# A nanobody against a TfoX/Sxy family protein

A phenylalanine sits on a loop of this target, a TfoX/Sxy family protein from Pseudomonadota, beside strands rich in methionine.

Target sequence: MRSALASRKGIVEKKMFGGYCWMLNGNMLCGVEVGRFMFRVGPTLEPAALARPGASPMDITGRPMRGFVWVSAPNALGADLDRWIDLASEYVGALPSK

Starting nanobody: QVQLVESGGGLVQAGGSLRLSCAASGYTSSLEGMGWYRQAPGKERELVAGINDIFGRIYYADSVKGRFTISRDNAKNTVYLQMNSLKPEDTAVYYCAAQGFINGFNDYWGQGTQVTVSS

A model of the two together, with the target as the first chain:
Amino acid sequence: MRSALASRKGIVEKKMFGGYCWMLNGNMLCGVEVGRFMFRVGPTLEPAALARPGASPMDITGRPMRGFVWVSAPNALGADLDRWIDLASEYVGALPSK
Amino acid sequence: QVQLVESGGGLVQAGGSLRLSCAASGYTSSLEGMGWYRQAPGKERELVAGINDIFGRIYYADSVKGRFTISRDNAKNTVYLQMNSLKPEDTAVYYCAAQGFINGFNDYWGQGTQVTVSS
Repeated sequence: MRSALASRKGIVEKKMFGGYCWMLNGNMLCGVEVGRFMFRVGPTLEPAALARPGASPMDITGRPMRGFVWVSAPNALGADLDRWIDLASEYVGALPSK
Repeated sequence: QVQLVESGGGLVQAGGSLRLSCAASGYTSSLEGMGWYRQAPGKERELVAGINDIFGRIYYADSVKGRFTISRDNAKNTVYLQMNSLKPEDTAVYYCAAQGFINGFNDYWGQGTQVTVSS
């Protein structure tokens, strides 16, 4: 993840309980937990994102996480990781800076 | 402004129990993470336990698994740490921490509460 984000402007790494996340211009872009990645693709792009290999909905009891997807680690390696980051950047990059 | 107030620290014999509480107030946006860090003299601050609403999971340091339990009230503004089977190596200042991530990063810390475990 860090290597894939190294050339991108406006990225800040933050530590969470249980993992890391990366902020693009102050907005959550993506994150990592053991064995899986999280990407913020937004509600419009979410259905198409869920059709990709290894993607699944973020199902959080008591709190809807619309516009977020889990991707299993094997399905987000190499060029696949860059494609996921690009998809999330399309949505998050259009948000107002924080 | 956000305030985190810890309580429940103190002196206890090895094998004993303590319950820490942390109440959050003054926040205007959601707090997706709440939990506890500790710092022993001469050591770096380390994670003890945390609740992460983004990942939907509870996390524990390996050194406390099976002995400590983190929980949160229904309003999600108070977090508890039940500490059982305490050991002298658990002696530290325990800090409550809270995190907001979705609309910008915000990281909040309490003043800390001393826990001392005598042999």

Every structure here, and every gain, loss or tie, is a computed estimate rather than a measurement. Numbering runs sequentially along each chain, with no antibody scheme.

That phenylalanine, target F17, is initially surrounded by binder Y37, L47, N52, Y59 and Q99. Each step changes the parent sequence, the best design so far, and only an improvement is carried forward.

## CDR2 and the methionine patch

Step 1, F55→K with R57→Y, is far less likely to bind, by the model, and yields no reliable pose. Binder F55 lay against target M16, V32 and W70, while R57 formed a salt bridge with target E33. Burying a charge or losing that bridge could each be costly.

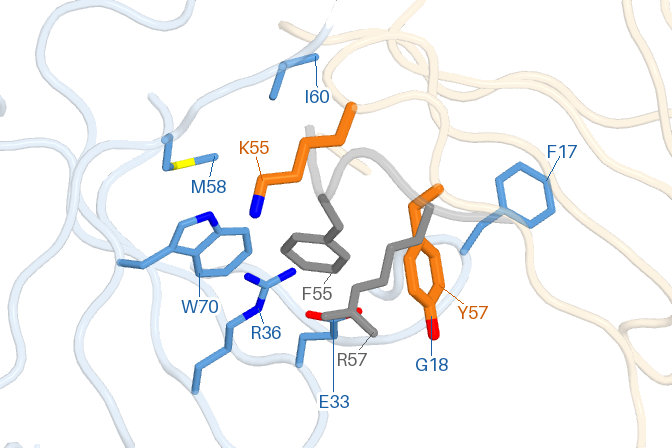
F55→K and R57→Y laid onto the earlier pose near target E33, R36 and W70, with old side chains gray, new ones orange and target residues blue. Here and below, any dashes link polar atoms that lie close in one sampled model; the discussion ignores those that don't recur across predictions.

With I54→M and A97→L, step 2 is predicted to be more likely to bind and becomes the parent sequence. Binder I54 reached only target M16, whereas the longer, flexible methionine also reaches M28, M38, M58, M65 and F68. Binder L97 rests on target F17, which alanine only grazed. Either better-filled space may account for the gain.

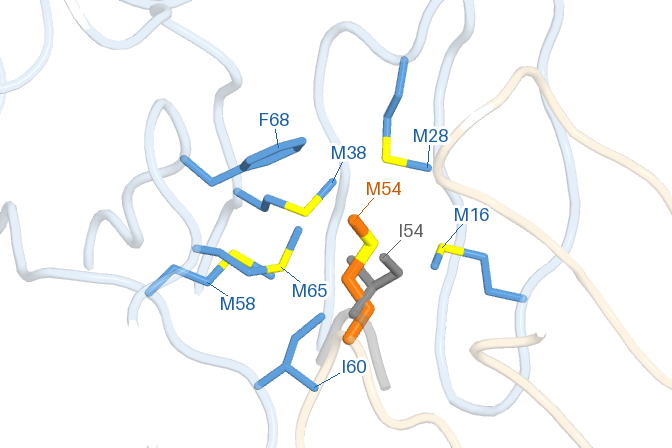
I54→M among target M16, M28, M38, M58, M65 and F68.

Step 3 combines D53→M, N103→D and F105→Y, and the modelled chance of binding falls. Binder 53 and 103 hardly meet the target before or after. The tyrosine keeps target K14 but loses the phenylalanine's contacts with M16, C21 and M23, a possible cause.

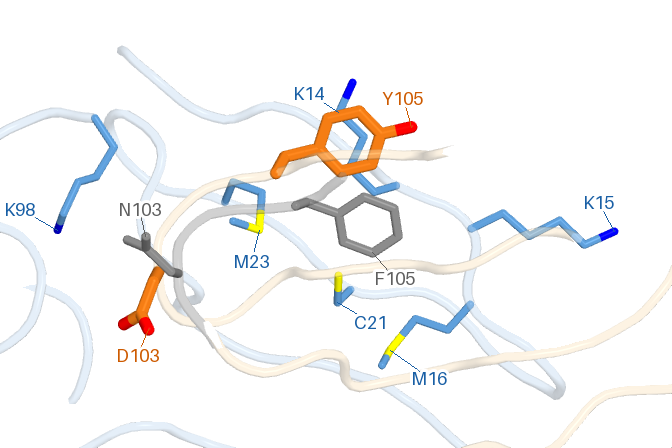
F105→Y and N103→D near target K14, C21, M23 and K98.

M54→I, L97→A and N103→D leave step 4 less likely to bind, by the model. Isoleucine gives up target M38, M58 and F68, alanine retreats from F17, and binder 103 stays peripheral. Undoing the hydrophobic contacts of step 2 probably matters.

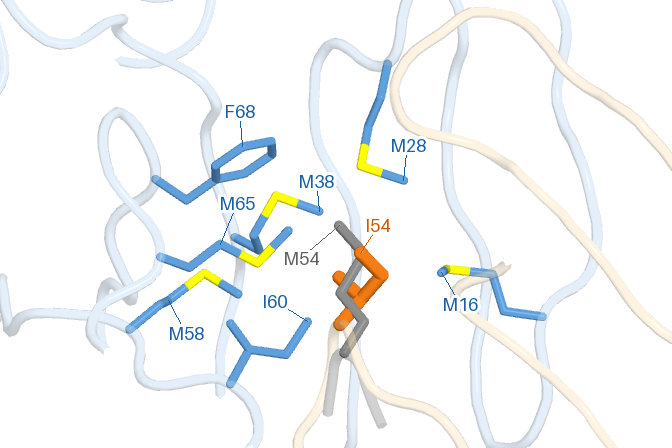
M54→I beside target M16, M28, M38, M58 and F68.

In step 5, G33→S, F55→Y and L97→G make predicted binding far less likely, with no dependable pose. Glycine removes binder L97's contact with target F17, serine adds bulk near that ring, and tyrosine brings a hydroxyl to where F55 met target M16 and W70. The effects cannot be separated.

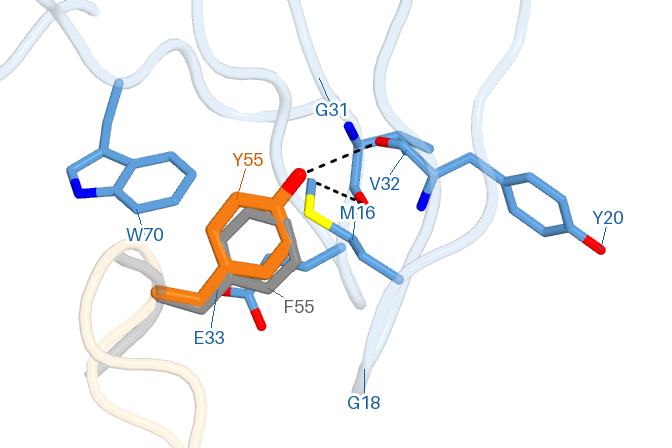
F55→Y near target M16, V32, E33 and W70.

Step 6 pairs D53→M with F101→Y and is much less likely to bind in the model. Binder D53 only brushed target I60, and F101 lay on M16 and M28. No convincing pose emerges, and the old contacts do not explain so large a drop.

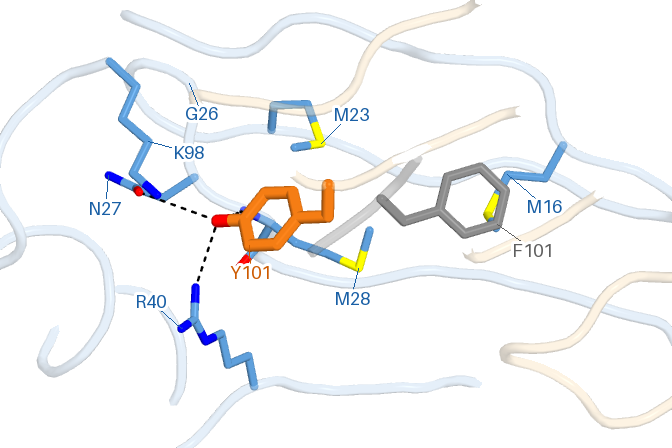
F101→Y near target M16, M28 and R40.

The model rates step 7, M54→F with L97→A, less likely to bind. Phenylalanine reaches the same target residues as methionine, while alanine again loses its hold on target F17. That loss may be responsible, though a rigid ring could also fit less comfortably.

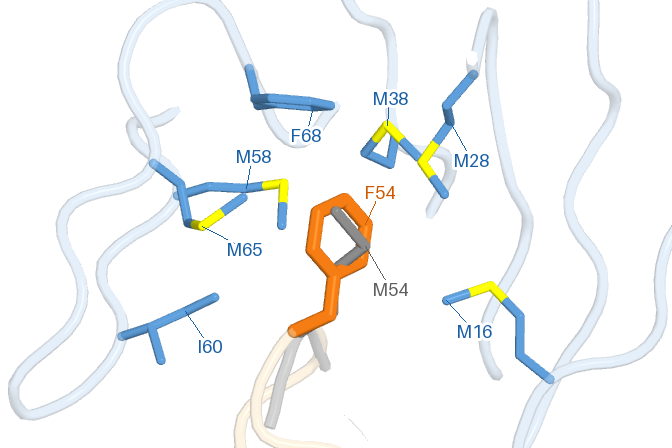
M54→F among target M16, M28, M38, M58, M65 and F68.

## CDR3 along the target's strands

Step 8 brings G100→N, F101→Y and F105→Y, is more likely to bind by the model, and becomes the parent sequence. Binder Y101 keeps target M16 and M28 and adds a hydrogen bond to the backbone of F17. Binder Y105 lies on target K14, K15, C21 and M23 and bonds to the K15 backbone. Binder 100 makes no steady contact either way, but I102 gains backbone hydrogen bonds to target M28 and R40.

Each tyrosine appeared earlier in a losing variant, so context evidently matters. Perhaps the loop settles differently with these changes together.

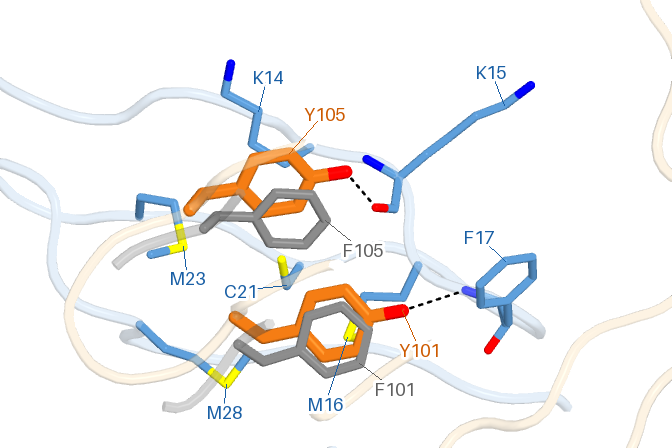
F105→Y and F101→Y against target K14, K15, M16, F17, M23 and M28.

Y101→D, I102→P and N103→H make step 9 far less likely to bind, and the model finds no reliable pose. Aspartate replaces a ring lying on methionines with a charge, and proline lacks the backbone NH that I102 can offer. Binder N103 also had a hydrogen bond to target R40, so every change threatens something.

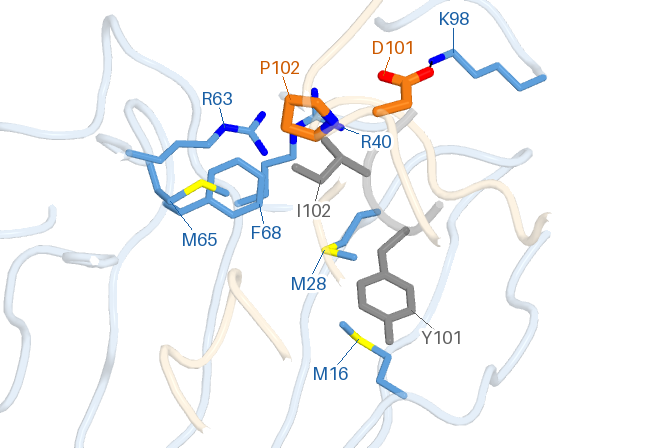
I102→P and Y101→D near target M16, M28, R40 and F68.

## Around target F17

For step 10, G33→L, G35→P and Y59→F, the computed likelihood of binding drops sharply and no pose is trustworthy. Both binder glycines lay at the edge of target F17, where larger residues may crowd the ring or distort the nanobody. Phenylalanine also cannot make binder Y59's hydrogen bond to target E33.

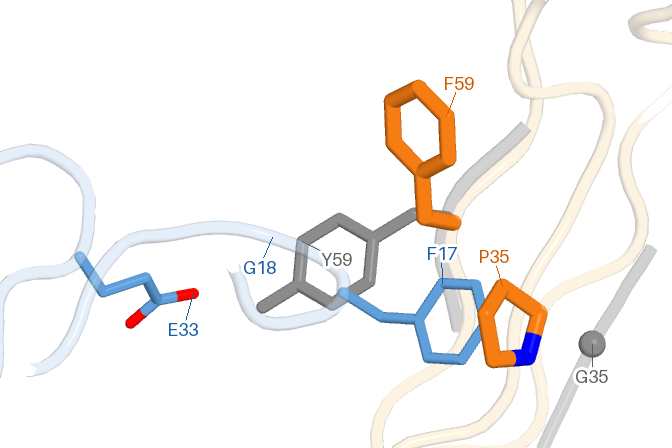
Y59→F and G35→P laid onto the earlier pose beside target F17, G18 and E33.

Step 11 introduces G35→F, G50→A and I102→Y and is far less likely to bind, by the model, again without a settled pose. Binder G35 and G50 just touched target F17, so side chains there may take its room. Tyrosine could also be too large where binder I102 met target F68.

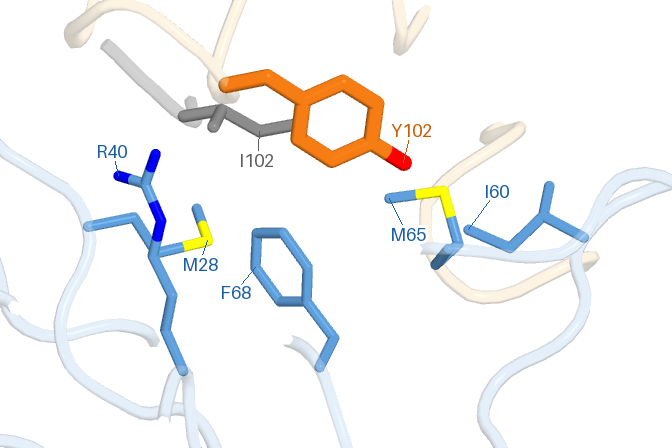
I102→Y near target M28, R40, M65 and F68.

## CDR3 and the rim of the site

With Y101→D and Y105→L, step 12 is predicted to be much less likely to bind and has no credible pose. It removes both rings, along with the hydroxyls available to the backbone of target F17 and K15. As in step 9, a charge beside target M16 and M28 is a plausible liability.

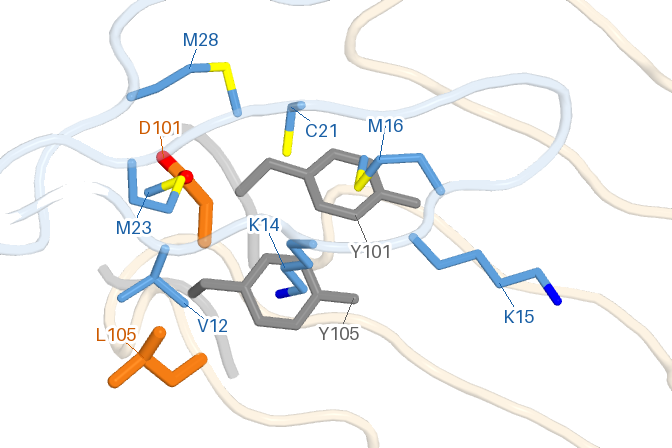
Y105→L and Y101→D near target K14, K15, M16, M23 and M28.

Step 13, D53→Y with G104→L, is also far less likely to bind in the model. Binder 53 trades a salt bridge with target R63 for a glancing touch on I60. Binder 104 loses its backbone hydrogen bond with target G26 and only skims M23, G26 and K98, suggesting that the loop needs glycine's small size or flexibility.

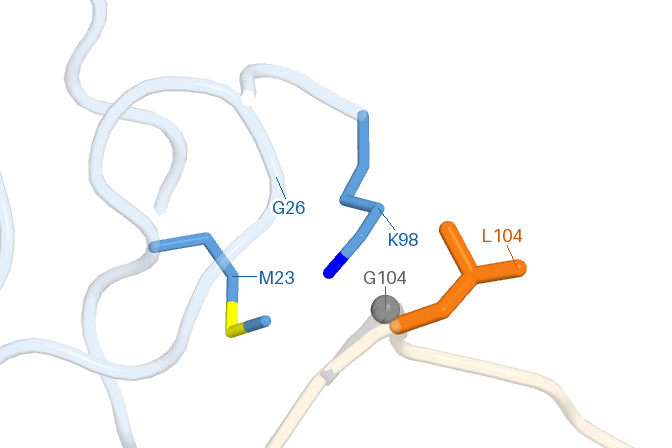
G104→L beside target M23, G26 and K98.

L31→I, I51→M and D53→M make step 14 more likely to bind, by the model, and give a new parent sequence. Binder 31 stays clear of the target, 51 still only grazes target F17, and 53 loses its bridge to target R63 with nothing in return. The contacts do not explain the gain, but that bridge appears dispensable.

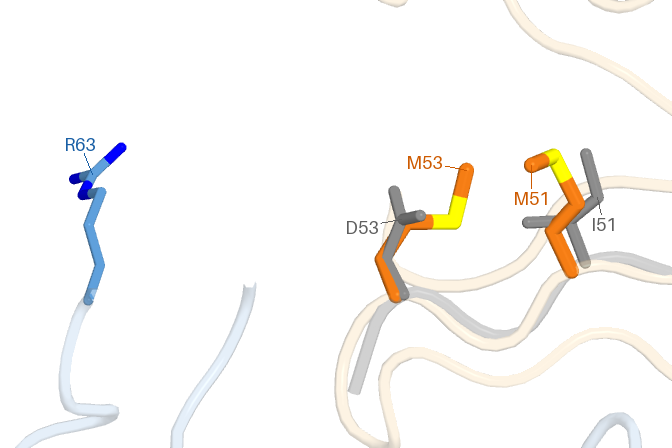
D53→M and I51→M, with target R63.

## The hydrophobic contacts of CDR2 and CDR3

Step 15 carries F55→I, I102→V and Y105→Q, and modelled binding becomes far less likely. Binder I55 keeps target E33 and W70 but loses M16 and M58. Binder Q105 loses target K15 and C21, including the backbone bond. Valine preserves the contacts at binder 102, so the missing rings are the likelier cause.

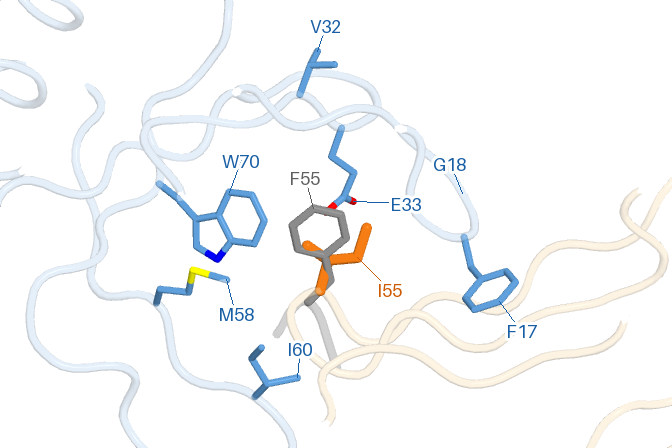
F55→I near target E33, M58 and W70.

The model finds step 16, with M54→L, L97→A and Y105→F, much less likely to bind. Of the methionine's partners, leucine keeps only target M28 and M58. Alanine withdraws from target F17, and phenylalanine keeps the tyrosine's packing but not its bond to target K15. These losses may add up.

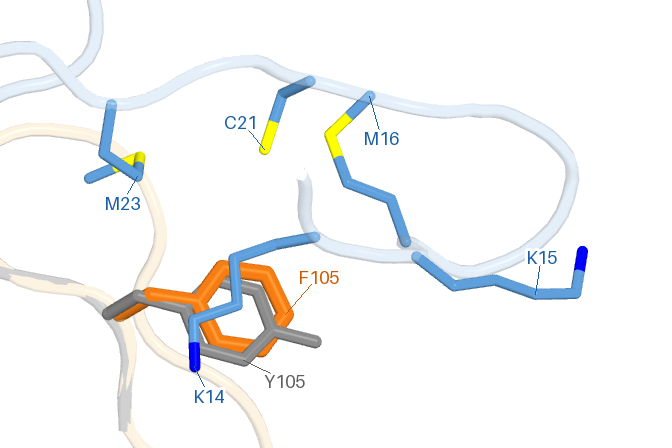
Y105→F against target K14, K15, C21 and M23.

In step 17, M54→L, Y101→F and Y105→F lower the predicted chance of binding. Leucine this time loses only target M38. Both rings keep most of their packing, but their hydrogen bonds to the target backbone vanish, which suggests the hydroxyls contribute. The drop is milder than in step 16, perhaps because binder L97 remains.

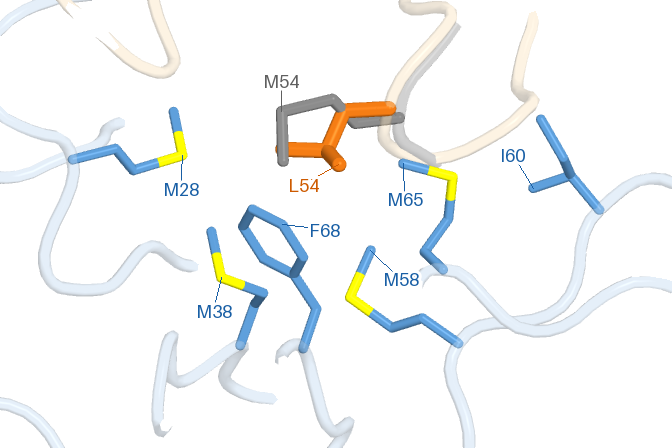
M54→L among target M28, M38, M58, M65 and F68.

Step 18, M53→F with Y105→W, is less likely to bind, by the model. Binder 53 has no steady contact with either side chain. Tryptophan keeps the tyrosine's partners and adds target M16 but loses the bond to the K15 backbone, so extra surface may not make up for it.

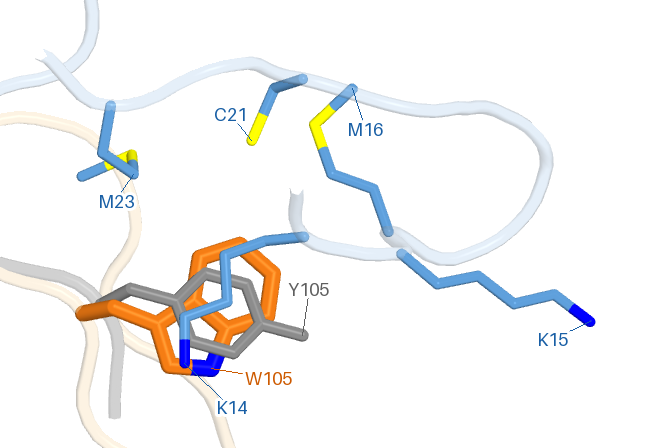
Y105→W against target K14, K15, M16, C21 and M23.

## What the target wants

The best design comes from step 14 and, by the model, is far more likely to bind than the start, with a confidently predicted interface. It carries L31→I, I51→M, D53→M, I54→M, A97→L, G100→N, F101→Y and F105→Y.

Final nanobody: QVQLVESGGGLVQAGGSLRLSCAASGYTSSIEGMGWYRQAPGKERELVAGMNMMFGRIYYADSVKGRFTISRDNAKNTVYLQMNSLKPEDTAVYYCLAQNYINGYNDYWGQGTQVTVSS

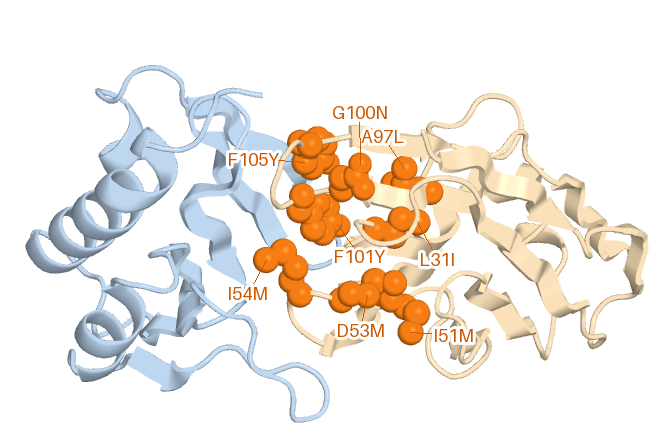
The final complex, target pale blue and binder pale orange, with side chains that differ from the start as orange spheres.

The predictions favor enclosing target F17 with binder Y37, L47, N52, Y59 and L97, with glycines at 33, 35 and 50 apparently leaving it room. They favor a flexible methionine at binder 54 for the methionine patch, phenylalanine at 55 against target M16 and W70, and R57 and Y59 as polar partners for target E33.

In CDR3, they favor tyrosines at 101 and 105 together, in the loop that also carries N100, each covering hydrophobic surface while bonding to the target backbone. Binder I102, N103 and G104 supply hydrogen bonds to target M28, R40 and G26.

Because changes always came in groups, these preferences are inferences. The predictions argue against charges at binder 55 or 101, shrinking 97, crowding target F17, and proline at 102 or bulk at 104.